Substitutions in a nanobody against a cyanobacterial polymerase beta domain protein

The target, a DNA polymerase beta domain-containing protein from Cyanophyceae: MDLSSDILITRLREHAPIWSERFGVRSLRMFGSWARGTATPGSDVDLLVEFEGPATARRFYGLQLFLEDLLQQPIDLVTERALREELRSSVEADAITL

The starting nanobody: QVQLVESGGGLVRPGGSLRLSCAASGSILRIYRVGWYRQAPGKQRELVARIYPSGITYYADSVKGRFTISRDNAKNAVYLQMNSLKPEDTAVYYCNAYPSKYAAEDYWGQGTQVTVSS

Here is the predicted structure of the unmutated complex.
Amino acid sequence: MDLSSDILITRLREHAPIWSERFGVRSLRMFGSWARGTATPGSDVDLLVEFEGPATARRFYGLQLFLEDLLQQPIDLVTERALREELRSSVEADAITL
Amino acid sequence: QVQLVESGGGLVRPGGSLRLSCAASGSILRIYRVGWYRQAPGKQRELVARIYPSGITYYADSVKGRFTISRDNAKNAVYLQMNSLKPEDTAVYYCNAYPSKYAAEDYWGQGTQVTVSS
């Protein structure tokens, strides 16, 4: 079965009760090439996360490891707070809420 | 303050092998994605290989099948095993650790020279 953005979105949404509760995720959005449908082999799945509280190392890297295992794809995970401001408008233009 | 130090570069004949090491002063290599990049004179720096926290790896097409990236969490080190080296692999090799390409913070080593010449 070929990987597509629809498959990634479906799998992420199906597991939302798990990753949201286990890691305290308030929102998770996919952006970048997978969200645009232009991903190539080796493209990271780009994810923007907001946590219910502090973005502790345990929450951040725990979520990253969980999602990499779930999707079997490389993940680039960034928090809302850490996102470089000059990139915000382009990230928001692509973003798909999960 | 995190310091990254590359080692293992040198002069080797075509077809030879080298193993590069990237060591850090903290636990950063265990929890960050780590990449090896290379830069030949007059060219732009290019990604060669990357290892993610879960152990997922990526390789540039030009090195696939010849290079292997690995991580040793106990030694807080990342390695690049380079086999079947070619003259076009000649470059300064850098290791890089970062949480995201969309955040401002990342860490670079000073580089190690690899020269492939007959």

The site combines a helical stretch (F60, Y61, Q64, L65, E68), strands carrying F31, D46, I75, D76 and V78, and loops carrying D44, Q73, P74 and R84. Numbering runs sequentially along each chain, and every substitution is in the binder. All structures and changes in binding here are computed, not measured.

We begin with S54N in CDR2. The starting binder has no reliable pose, so we cannot say what S54 touches. The change decreases predicted affinity and is dropped. The mutant cannot be placed either, which leaves the loss unexplained.

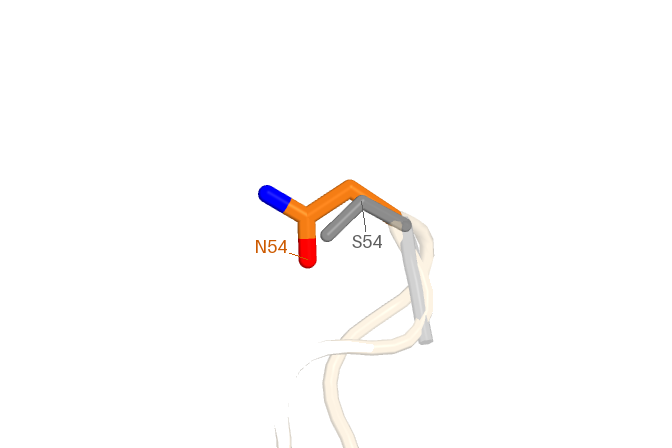
S54N, with the old binder laid onto the new pose, the old side chain gray and the new orange; target residues, blue elsewhere, are too distant to draw. These views use one predicted model apiece and draw its polar contacts as dashes; the text goes by what most predictions agree on, which may be fewer bonds.

A104P changes a CDR3 alanine whose contacts are likewise unknown. This is likely a better binder, and it is kept. A definite pose emerges, with P104 against target R84; proline may stiffen the loop in a useful shape.

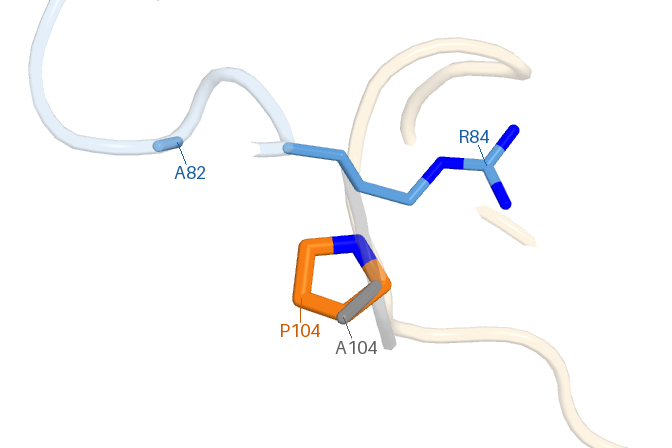
A104P beside target A82 and R84.

Y52T removes a CDR2 tyrosine that hydrogen-bonds to target D44 and rests on P74. It is a probable improvement and is carried forward. T52 still meets P74 but bonds to E68, while binder I56 gains contact with E68 and Q73, and binder R33 loses its packing against D76. The shorter side chain may let CDR2 settle closer to the helix.

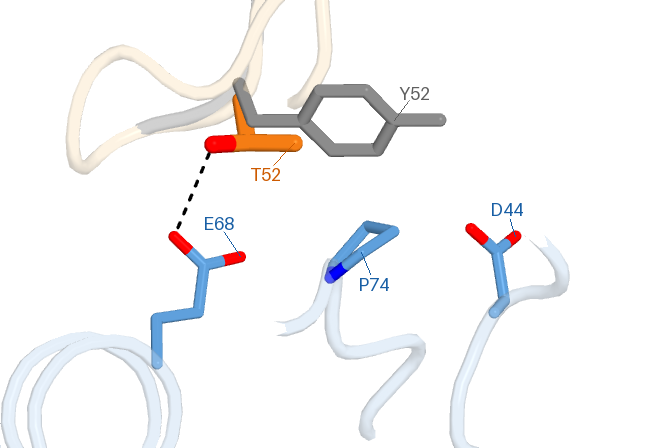
Y52T with target D44, E68 and P74.

Y32L and I56L alter a CDR1 contact with target Y61 and a CDR2 contact with E68, Q73 and P74. Following these, modelled binding is weaker, and both are dropped. L56 keeps its partners, whereas L32 has no lasting contact. The missing ring may be the cost, even though binder P53 now reaches Y61.

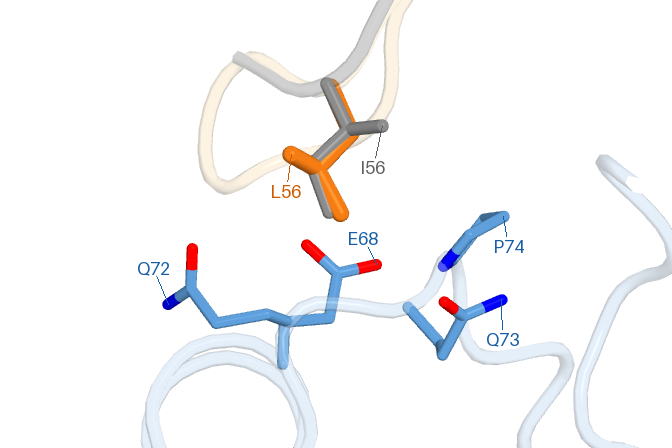
I56L with target E68, Q72, Q73 and P74.

I31Q and P104E replace residues lying against target Y61 and R84, respectively. Together they sharply decrease predicted affinity, leaving no dependable pose. Both trade nonpolar packing for a polar side chain, and either could be responsible.

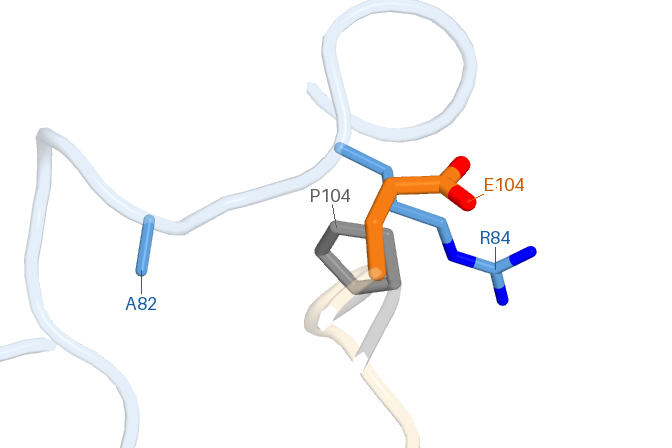
P104E beside target A82 and R84.

T52N and I56D change two residues touching target E68 and P74. The mutant is likely far poorer than the best design so far, and its placement is uncertain. Aspartate may repel E68, and asparagine may not reproduce threonine's hydrogen bond.

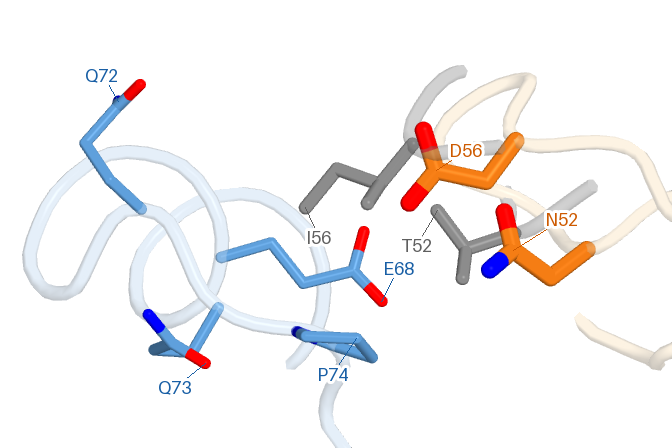
I56D and T52N with target E68, Q72, Q73 and P74.

R33N and R50V remove two arginines: R33 pairs with target D44 and bonds to the I75 backbone, while R50 only grazes D44 and P74. A large impairment is probable, with no settled pose. Losing two positive charges near an acidic patch is a plausible cause.

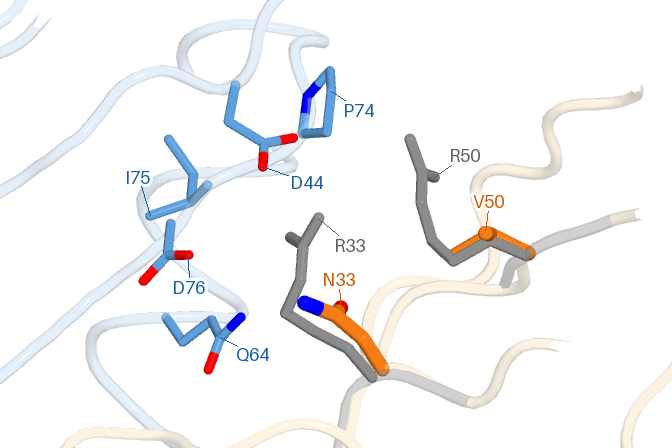
R33N and R50V laid onto the earlier pose, with target D44, Q64, P74, I75 and D76.

Y32W enlarges the ring touching target Y61, and S54N replaces a serine that bonds to E68 through both backbone and side chain. Following these, the binder is expected to bind far more weakly and cannot be placed reliably. Either larger residue might crowd the helix.

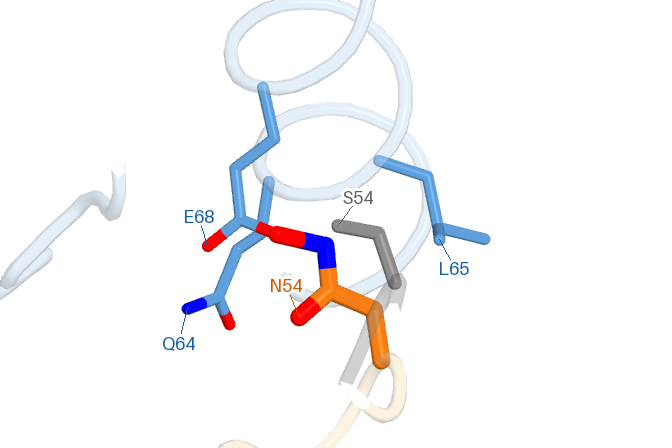
S54N with target Q64, L65 and E68.

P99L and K101R are in CDR3, where P99 brushes target Y61, D76 and L77, and K101 pairs with D44 and makes a backbone hydrogen bond to D76. The pair greatly increases predicted affinity, giving the best design so far. L99 reaches F60, while R101 forms a salt bridge with D46 and backbone bonds to D76 and R84. Binder R30 and P53 replace Y32 against target Y61, and binder R33 regains D76. Covering F60 with leucine is an attractive explanation, but the two effects cannot be separated.

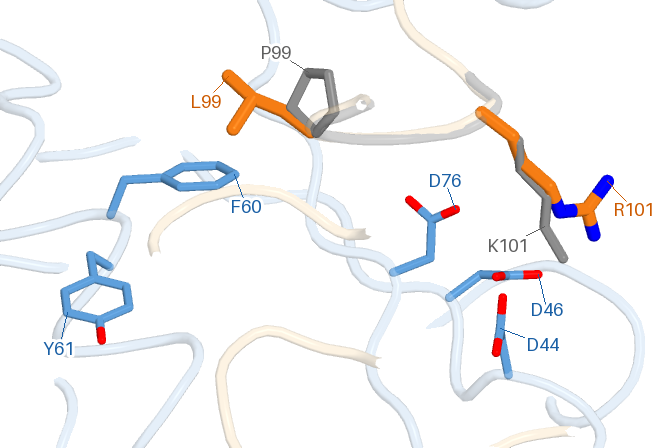
K101R and P99L with target D44, D46, F60, Y61 and D76.

P53K replaces a proline resting on target Y61 and Q64, and comes with I56L, beside E68, Q73 and P74. This is likely a much poorer binder. L56 retains those contacts, but K53 only skims L65. Binder I31, R33 and S54 each lose an interaction, although R30 and Y32 gain some. A flexible lysine probably fits the helix less well than compact proline.

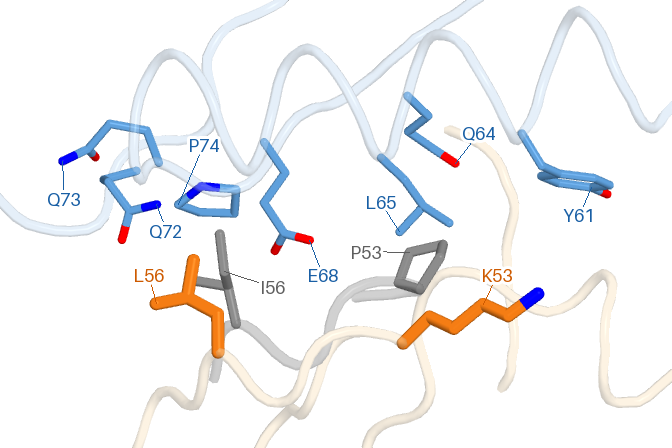
I56L and P53K with target Y61, Q64, L65, E68, Q73 and P74.

R50L and Y102P come next. R50 now pairs with target D44, while Y102 lies among F31, D46, D76, V78 and L87, bonding to D46 and, backbone to backbone, to R84. The prediction is a severe impairment, without a trustworthy pose. Proline has neither an aromatic ring nor a backbone NH, which may compound the loss of the arginine.

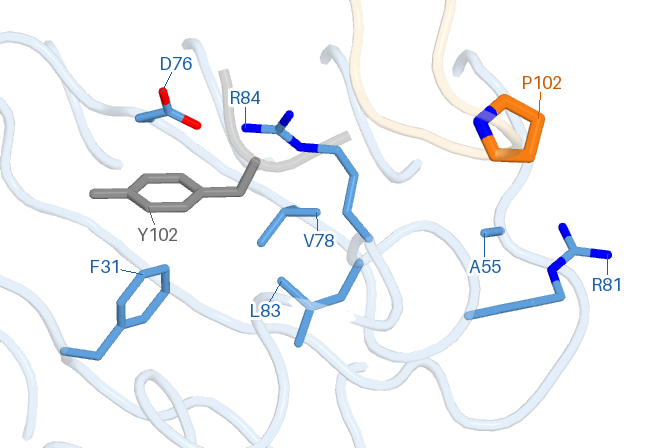
Y102P laid onto the earlier pose, with target residues including F31, D76, V78 and R84.

R50I and P53N alter that same salt bridge and the contact with target Y61 and Q64. Afterward, computed binding is far weaker and no clear pose remains. Lost charge pairing and a looser CDR2 could both contribute.

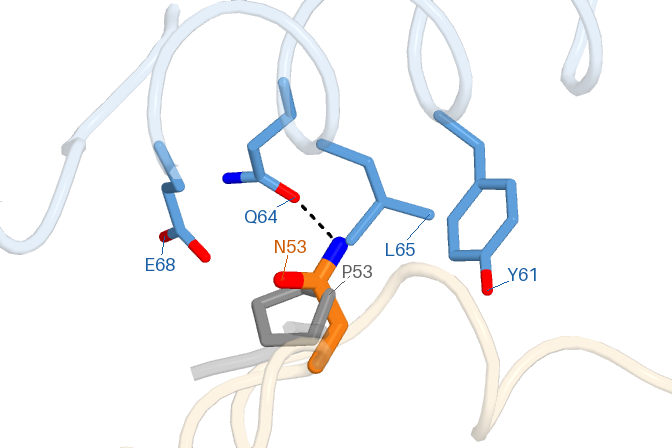
P53N with target Y61, Q64, L65 and E68.

R33Y and T52N replace the arginine touching target D44, I75 and D76 and the threonine bonded to E68. They greatly decrease predicted affinity, and the binder's position becomes uncertain. Tyrosine cannot form the salt bridge, though T52N, also present in an earlier poor mutant, may share the blame.

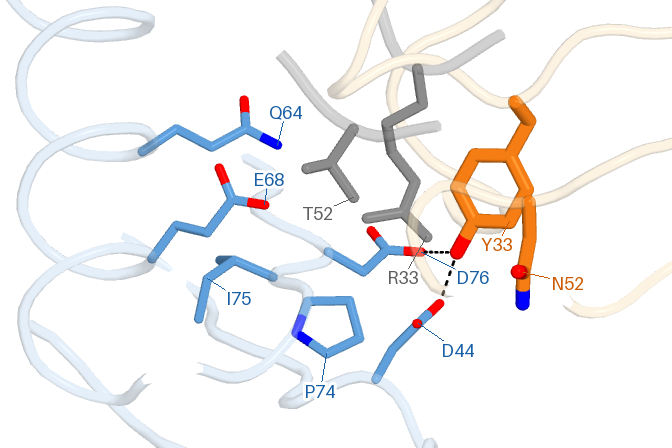
R33Y and T52N with target D44, E68, P74, I75 and D76.

I28L in CDR1 and Y98A in CDR3 change residues with no persistent target contact. This is likely a better binder, and both are kept. Neither new residue engages the target steadily, so the contacts do not explain the gain.

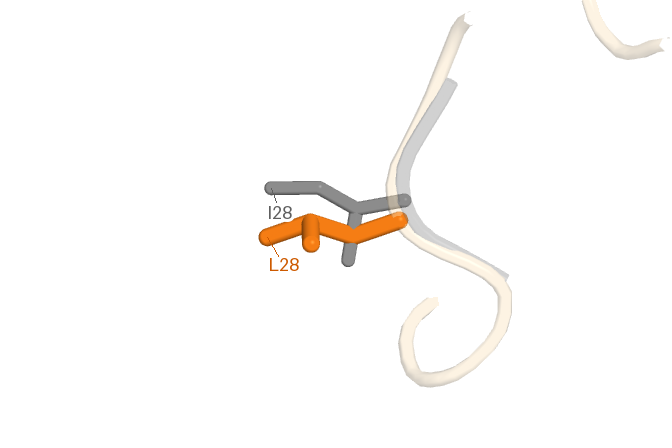
I28L, with no target residue near enough to draw.

S54G removes the hydroxyl bonded to target E68, and R101N removes an arginine now paired with D44, D46 and D76. The result is a probable improvement, and both go forward. G54 keeps the backbone bond to E68, and N101 makes backbone bonds to D76 and R84 without any salt bridge. Main-chain fit may matter most at these positions, though neither substitution is tested alone.

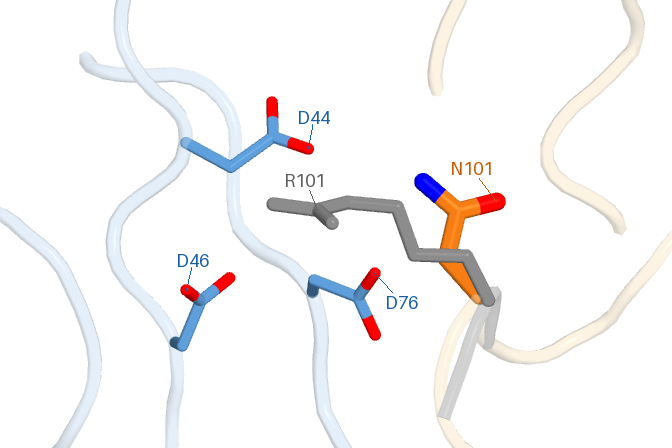
R101N with target D44, D46 and D76.

R50I, by itself, replaces an arginine paired with target D44. Following it, the binder is predicted to bind more weakly, so R50 stays. I50 makes no lasting contact, which suggests that the salt bridge is useful.

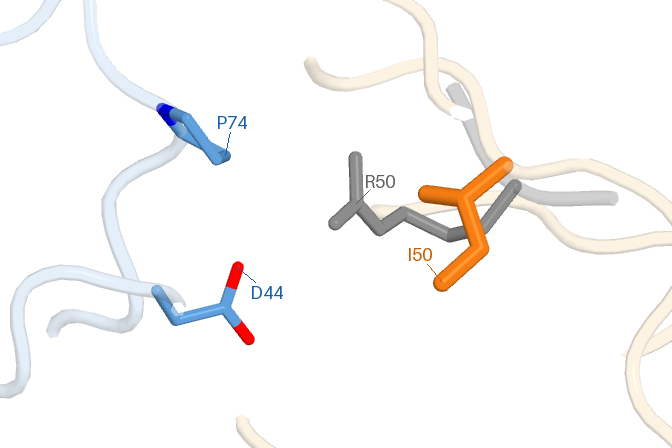
R50I with target D44 and P74.

R30G and P53Y change two residues against target Y61, with P53 also touching Q64. They sharply decrease modelled affinity. G30 loses contact, Y53 meets Y61, Q64 and L65, and binder L99 shifts from F60 to Y61. The bulky ring, the missing arginine or both may disturb how the loops sit on the helix.

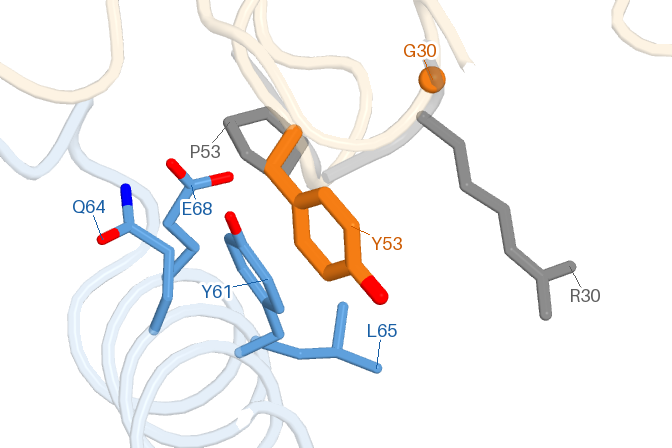
P53Y and R30G with target Y61, Q64, L65 and E68.

The best design overall carries I28L, Y52T, S54G, Y98A, P99L, K101N (by way of arginine) and A104P. It has a confidently modelled interface and is predicted to bind far better than the starting nanobody.

Its sequence: QVQLVESGGGLVRPGGSLRLSCAASGSLLRIYRVGWYRQAPGKQRELVARITPGGITYYADSVKGRFTISRDNAKNAVYLQMNSLKPEDTAVYYCNAALSNYAPEDYWGQGTQVTVSS

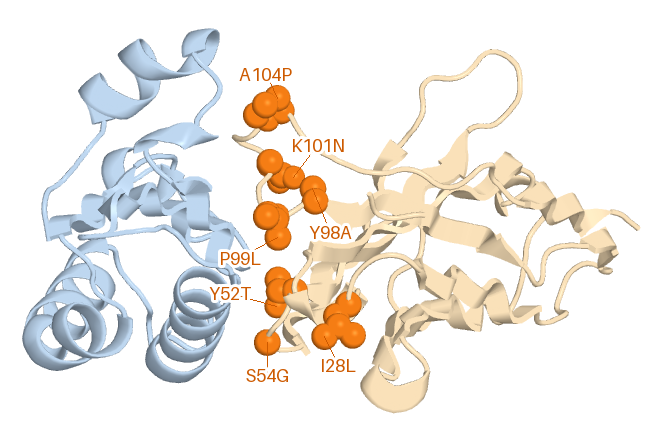
The final complex, with the target pale blue, the binder pale orange and side chains that differ from the start as orange spheres.

For this target, the predictions favor binder arginines at 33 and 50 facing D44, with R33 also reaching D76. Along the target helix they favor packing: binder L99 on F60, and R30, I31 and P53 around Y61. Near target E68 they prefer small residues, T52 and G54, flanked by nonpolar I56. In CDR3, aromatic Y102 spans target F31, D46, D76 and V78, S100 bonds to D76, and P104 rests on R84, while position 101 can be neutral and bond through its backbone.

The predictions argue against removing the arginine at 50 or putting asparagine at 54. Less certainly, because the substitutions come in pairs, they also disfavor replacing Y32, R33, P53 or Y102, placing asparagine at 52, or introducing acidic side chains at 56 or 104.